# Minibinder variants against a Bacillales helix-turn-helix regulator

The target, a helix-turn-helix transcriptional regulator from Bacillales, or possibly one domain of it: MNLSDRNENGPLTEAFYYILLSLYPGPAHGYGIMQVIEQMSSGRVHVGAGTLYTALNSLLGKKWIENAPTPESTDARRKMYAITEAGRLAAEAEMNRLEELLRNGRKMTASREGL

The starting 83-residue minibinder: SQEELIDIHWDIAHEFFKLQVKKGIITQDELYDIMNIAFVGFPKAMAKKSAQGFLDFIVENFPKFAKEFEKFNKEKMAEIEAQ

Folding the sequences together gives this model.
């Protein structure tokens, strides 16, 4: 079986997708991730602290994100997260999947209007 | 469950510290720092499934607010339980 020919990741949850996107500008702290998601979704998506903690552990286990050093000090209480190359590929694969879904939806709903 | 209680107490803590910003006691930047520190205590509370562990972390790390936070948390929990 050739695993490279299969989409082993499937669709991402909204939480996974938004967490990964929140880290594209650069590393961020956990509370900071929550704030960016709320701002990015105009308040529609709320990722609670427990959901974020579980999602971050899952993303760390997948190596889609990693712990990053804080720029200010060695203060262990201010942990930061950064997206990895594998995480970027996962987010981009999800974005491509969503683009295909949107493209097909627009094509089918516009068929009455012609080409 | 204890995970649900930890989430509830997180939300109460967030509301409490936002109120301190509104009162002019802390700045928005200080709120950001406080909540990031509070989140660092979350893994230990979740791993032990202990809502009390989260509350103890808040009191230990923000002693200037401990008495008022505990009162606020007790009042909010009573409101939730009376629903």

The site on the target spanned helical patches around Tyr31 and from Ala49 to Leu56, a strand carrying Tyr81, and a basic loop around Arg77. The binder covered it mainly with its second helix.

Each candidate carried mutations in the binder and was ranked against the baseline, the best design up to that point. All structures and outcomes here were computed, with no binding measurements behind them.

## Glutamate at 7

Glutamate in place of Asp7, in the first helix, improved predicted binding. Both acids hydrogen-bonded to the backbone of target Gly50. The gain may have come from small adjustments elsewhere, as binder Trp10 now reached target Tyr31 and binder Asn36 bonded to the backbone of target Gly32. This became the baseline.

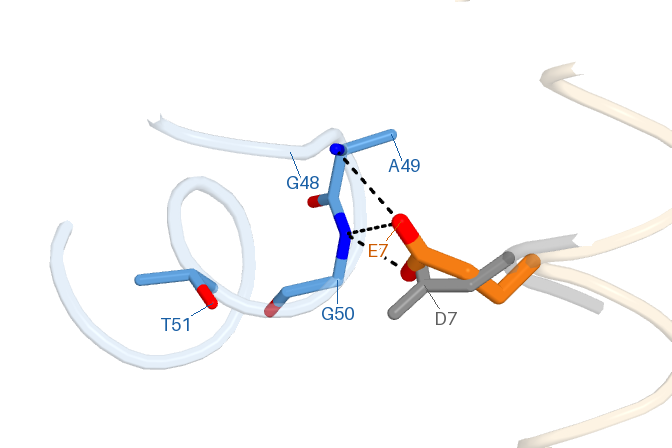
Glutamate (orange) in place of Asp7 (gray), with target residues Gly48 to Thr51 (blue). In every panel, a dashed line is a polar contact in that particular model; the description keeps to bonds found in a majority of the models.

## Serine at 7, valine at 42, glutamine at 43

Serine in place of Glu7, valine in place of Phe42 and glutamine in place of Pro43 together scored above the baseline. Serine kept the bond to target Gly50. In the second helix, valine held target Ala49 but lost Gly50 and Tyr53, while glutamine stayed against target Tyr53 and added a hydrogen bond to Tyr81. Removing proline may also have steadied the helix. All three mutations were carried forward.

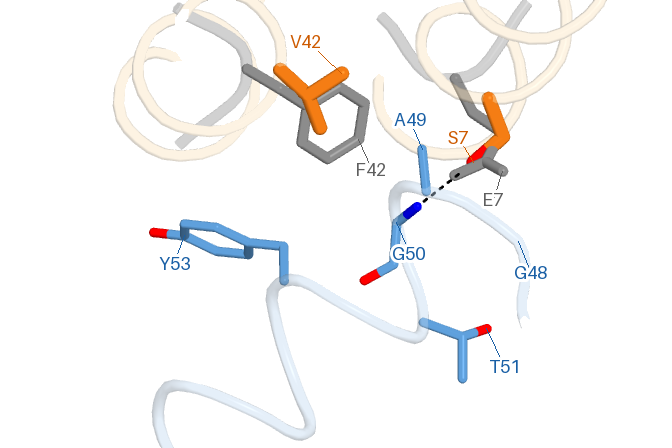
Valine in place of Phe42 and serine in place of Glu7, with target Ala49, Gly50 and Tyr53.

## Alanine at 14, tyrosine at 36, threonine at 37

Predicted affinity was far lower with alanine in place of His14, tyrosine in place of Asn36 and threonine in place of Ile37. Positions 14 and 36 both lost hydrogen bonds to target Tyr31, and threonine gave up isoleucine's packing against target Arg77. Any of these losses could have mattered.

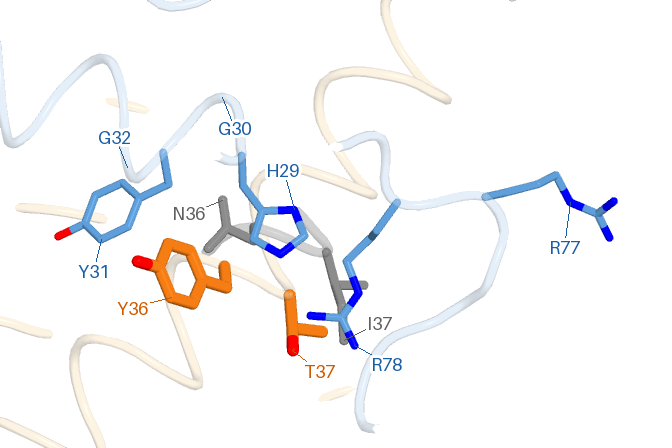
Tyrosine in place of Asn36 and threonine in place of Ile37, with target His29, Tyr31, Arg77 and Arg78.

## Valine at 14, tyrosine at 39, phenylalanine at 47

Valine in place of His14, tyrosine in place of Phe39 and phenylalanine in place of Ala47 left predicted binding about unchanged. Valine only grazed target Tyr31, and position 47 stayed peripheral. The new tyrosine hydrogen-bonded to the target backbone at Ala49 and Tyr53, perhaps offsetting the missing histidine.

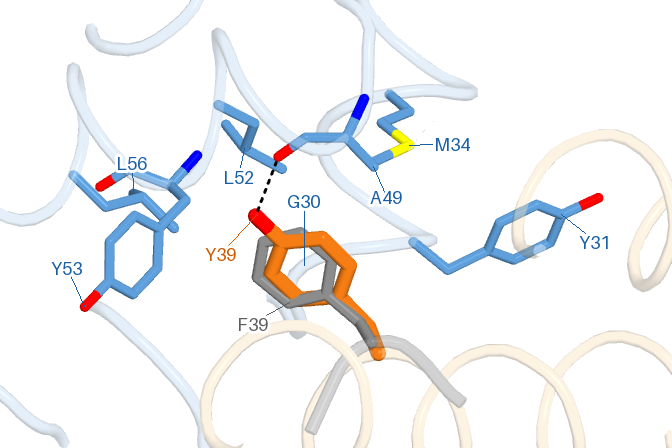
Tyrosine in place of Phe39, with target Met34, Ala49, Leu52 and Tyr53.

## Asparagine at 32, tyrosines at 37 and 46

The calculation disfavored asparagine in place of Tyr32 combined with tyrosine in place of both Ile37 and Met46. The new tyrosines kept their predecessors' partners, but asparagine only brushed the target, where the old ring had rested on target Tyr31 and Gly32. Binder Val40 and Asn61 also lost contact with target Arg77.

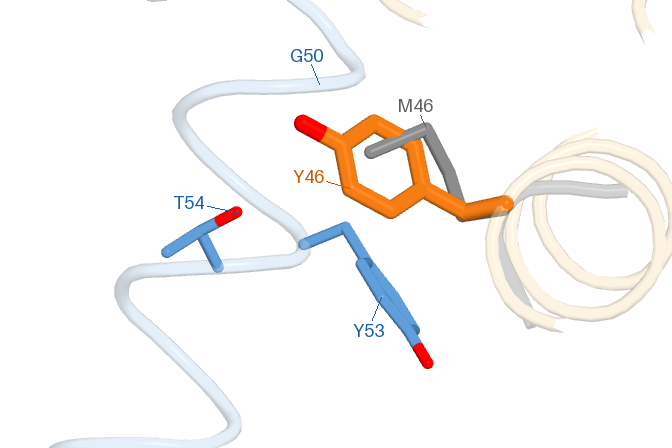
Tyrosine in place of Met46, with target Gly50, Tyr53 and Thr54.

## Glutamate at 2, phenylalanine at 10, aspartate at 36

A candidate with glutamate in place of Gln2, phenylalanine in place of Trp10 and aspartate in place of Asn36 scored about level with the baseline. Position 2 made no lasting contact. The smaller ring at 10 lost target Tyr31, while aspartate added a salt bridge to target Arg78, so the effects may have cancelled.

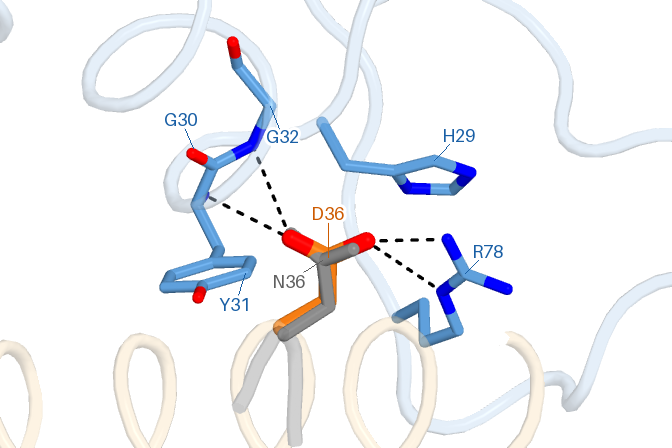
Aspartate in place of Asn36, with target His29, Tyr31, Gly32 and Arg78.

## Methionine at 7, glutamine at 36, phenylalanine at 43

Methionine in place of Ser7, glutamine in place of Asn36 and phenylalanine in place of Gln43 were predicted to weaken binding greatly. Their hydrogen bonds to target Gly50, Tyr31 and Tyr81, respectively, disappeared. A new bond to target His29 and extra nonpolar packing apparently did not compensate.

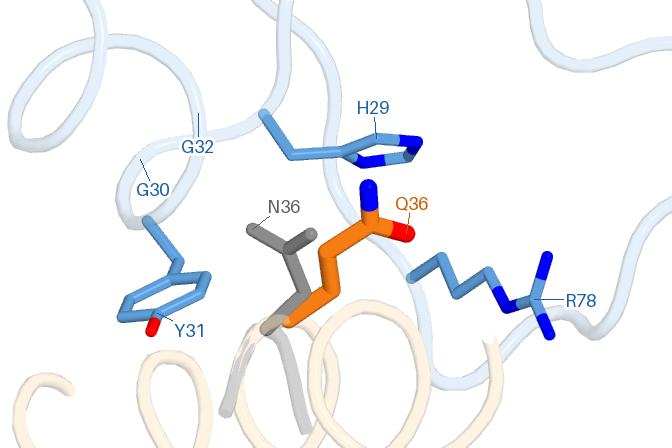
Glutamine in place of Asn36, with target His29, Tyr31 and Gly32.

## Arginine at 32

With arginine in place of Tyr32, predicted affinity hardly moved. Arginine lost target Gly32 but still lay against target Tyr31, suggesting that its long side chain could stand in for the ring.

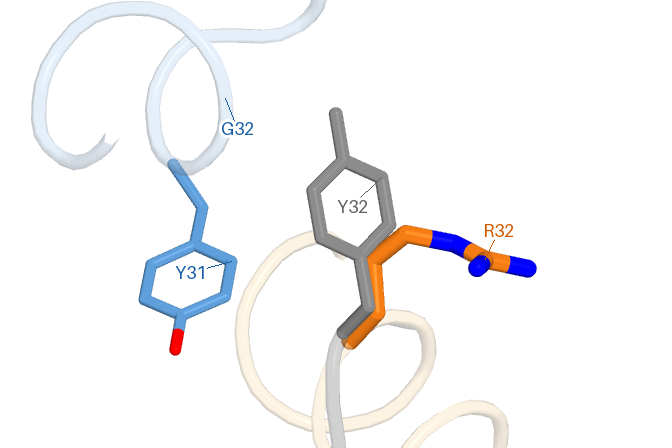
Arginine in place of Tyr32, with target Tyr31 and Gly32.

## Arginine at 61

Arginine in place of Asn61, in the third helix, left predicted binding essentially unchanged. A hydrogen bond to target Arg77 gave way to a close approach of positive charges. That would normally be costly, so the contacts did not explain the result.

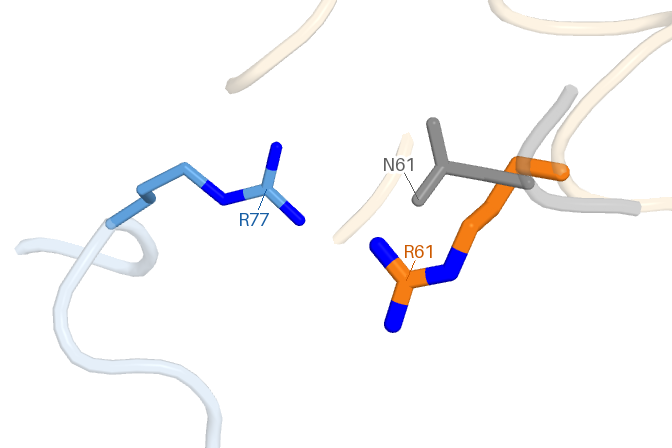
Arginine in place of Asn61, with target Arg77.

## Tyrosine at 7

Tyrosine in place of Ser7 was neither favored nor disfavored by the calculation. Packing against target Gly50 replaced the hydrogen bond to its backbone, apparently an even trade.

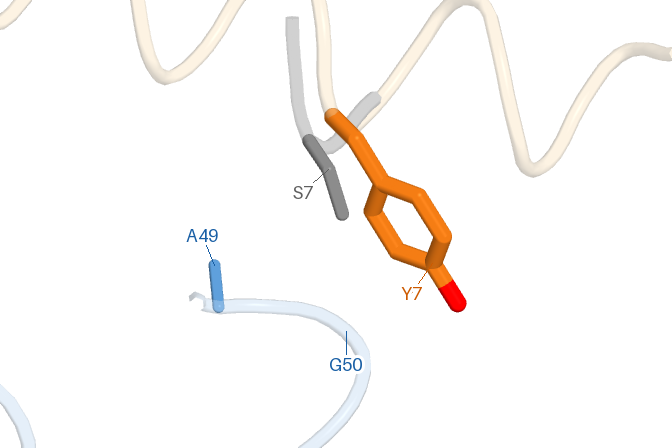
Tyrosine in place of Ser7, with target Ala49 and Gly50.

## Glutamates at 7 and 40, isoleucine at 38

Glutamate in place of both Ser7 and Val40, with isoleucine in place of Ala38, scored about the same as the baseline. Binder Glu7 added a bond to the backbone of target Ala49, binder Glu40 formed a salt bridge with target Lys79, and position 38 stayed off the interface. The cost of stripping water from the acids may have absorbed any benefit.

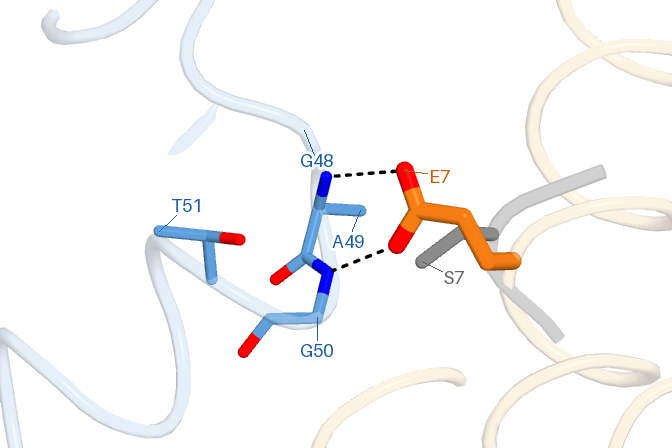
Glutamate in place of Ser7, with target Gly48 to Thr51.

## Glutamine at 7

Predicted binding held steady with glutamine in place of Ser7. Beyond serine's bond to target Gly50, glutamine touched target Gly48 and bonded to the backbone of Ala49, to no evident advantage.

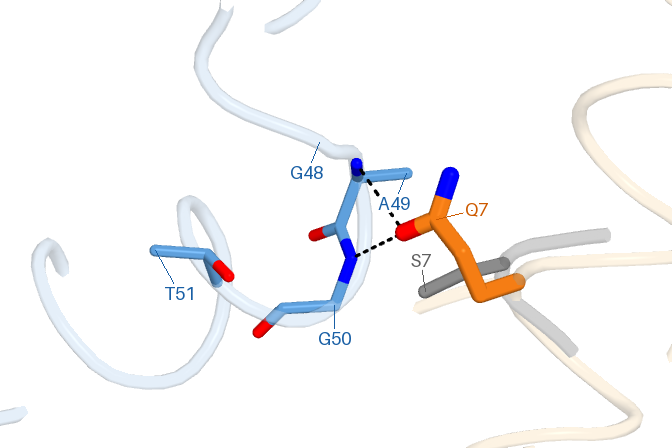
Glutamine in place of Ser7, with target Gly48 to Thr51.

## Aspartate at 7

Aspartate in place of Ser7 also left predicted affinity about the same. It made the same contacts as glutamine, suggesting that charge mattered little here. The baseline still carried Ser7, Val42 and Gln43.

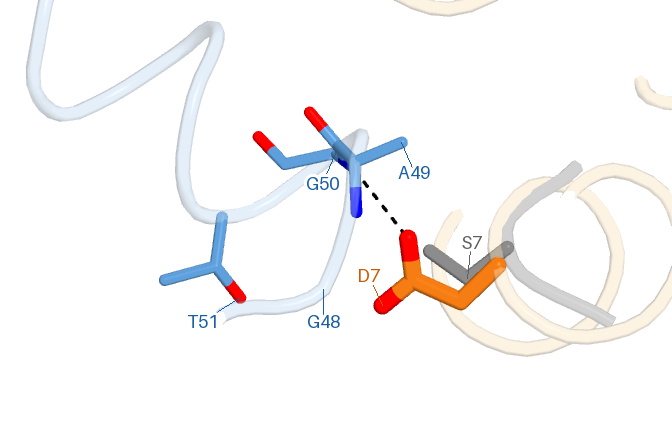
Aspartate in place of Ser7, with target Gly48 to Thr51.

## Phenylalanine at 42

Phenylalanine in place of Val42 was predicted to strengthen binding. Valine had reached only target Ala49, whereas the restored ring also covered Gly50 and Tyr53. Glycine leaves a helix surface open to a flat ring, and this fit seemingly outweighed losses nearby, including binder Ser7's hydrogen bond. The earlier candidate that introduced valine had therefore probably gained in spite of it. Phe42 joined the baseline.

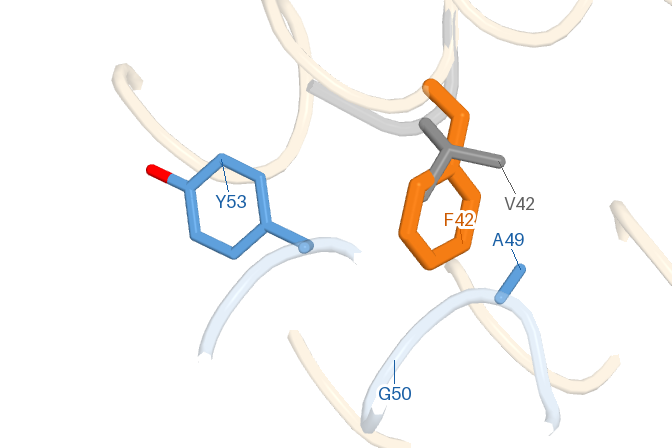
Phenylalanine in place of Val42, with target Ala49, Gly50 and Tyr53.

## Isoleucine at 42

Isoleucine in place of Phe42 reduced predicted binding. Like valine, it contacted only target Ala49. Neighboring binder residues regained some packing, but a branched aliphatic side chain appeared to lack the ring's reach.

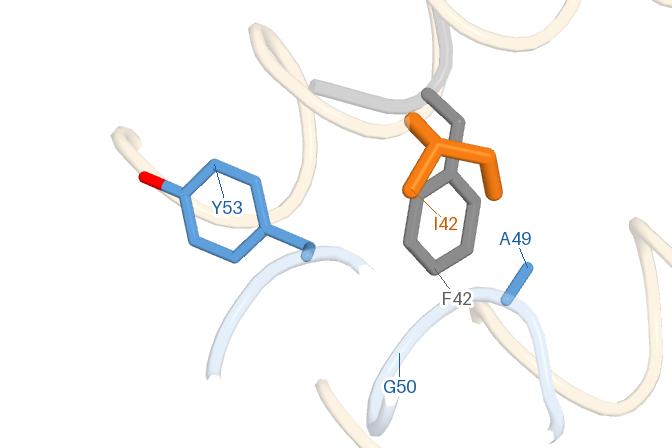
Isoleucine in place of Phe42, with target Ala49, Gly50 and Tyr53.

## Aspartate at 36, proline at 43, glutamate at 64

Aspartate in place of Asn36, proline in place of Gln43 and glutamate in place of Lys64 scored far below the baseline. Aspartate paired with target Arg78 but lost the backbone bonds to target Tyr31 and Gly32, and proline dropped the bond to target Tyr81. Position 64, in the fourth helix, made no lasting contact. Aspartate had been tolerated in an earlier combination, which cast suspicion on proline without isolating it.

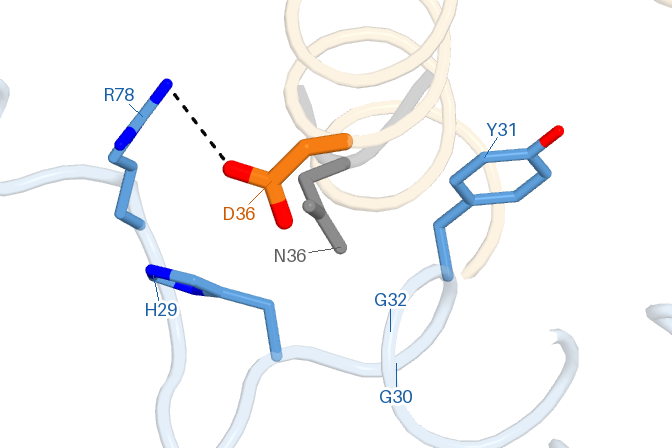
Aspartate in place of Asn36, with target His29, Tyr31, Gly32 and Arg78.

## The best design and what the predictions favor

The top-ranked sequence was: SQEELISIHWDIAHEFFKLQVKKGIITQDELYDIMNIAFVGFQKAMAKKSAQGFLDFIVENFPKFAKEFEKFNKEKMAEIEAQ

It differed from the start only by serine in place of Asp7 and glutamine in place of Pro43, yet scored far above it, with a confidently modelled interface.

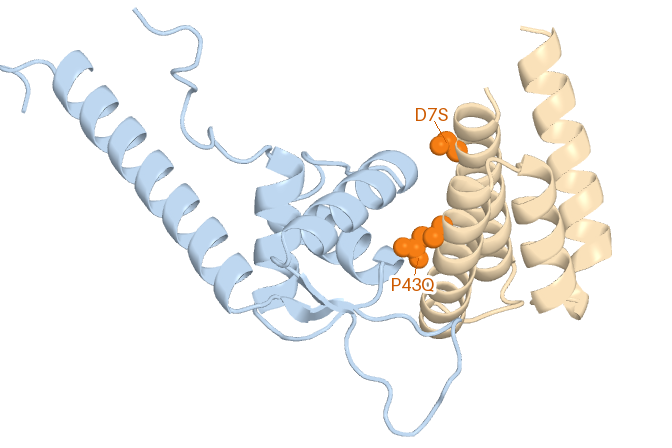
The final complex, with the target pale blue, the binder pale orange and the side chains that differ from the start as orange spheres.

The predictions favor aromatic packing over the target's Ala49 to Leu56 patch, supplied by binder Trp10, Phe39 and Phe42. The clearest case was position 42, where phenylalanine outranked both valine and isoleucine in single mutations. Beside it, they favor glutamine at 43, within reach of target Tyr81, although that mutation was never tested alone.

Around target Tyr31, they favor a short polar residue at binder position 36 that can bond to the backbone, and probably a large side chain at 32. Binder His14 and Met35 also lined this patch, while Ile37 and Val40 lay against target Arg77. Binder position 7 accepted varied side chains, and candidates with added salt bridges to the basic loop brought no net gain.

The predictions argue against branched aliphatic residues at binder position 42 and, more tentatively because they came in combinations, against tyrosine or glutamine at 36 and proline or phenylalanine at 43.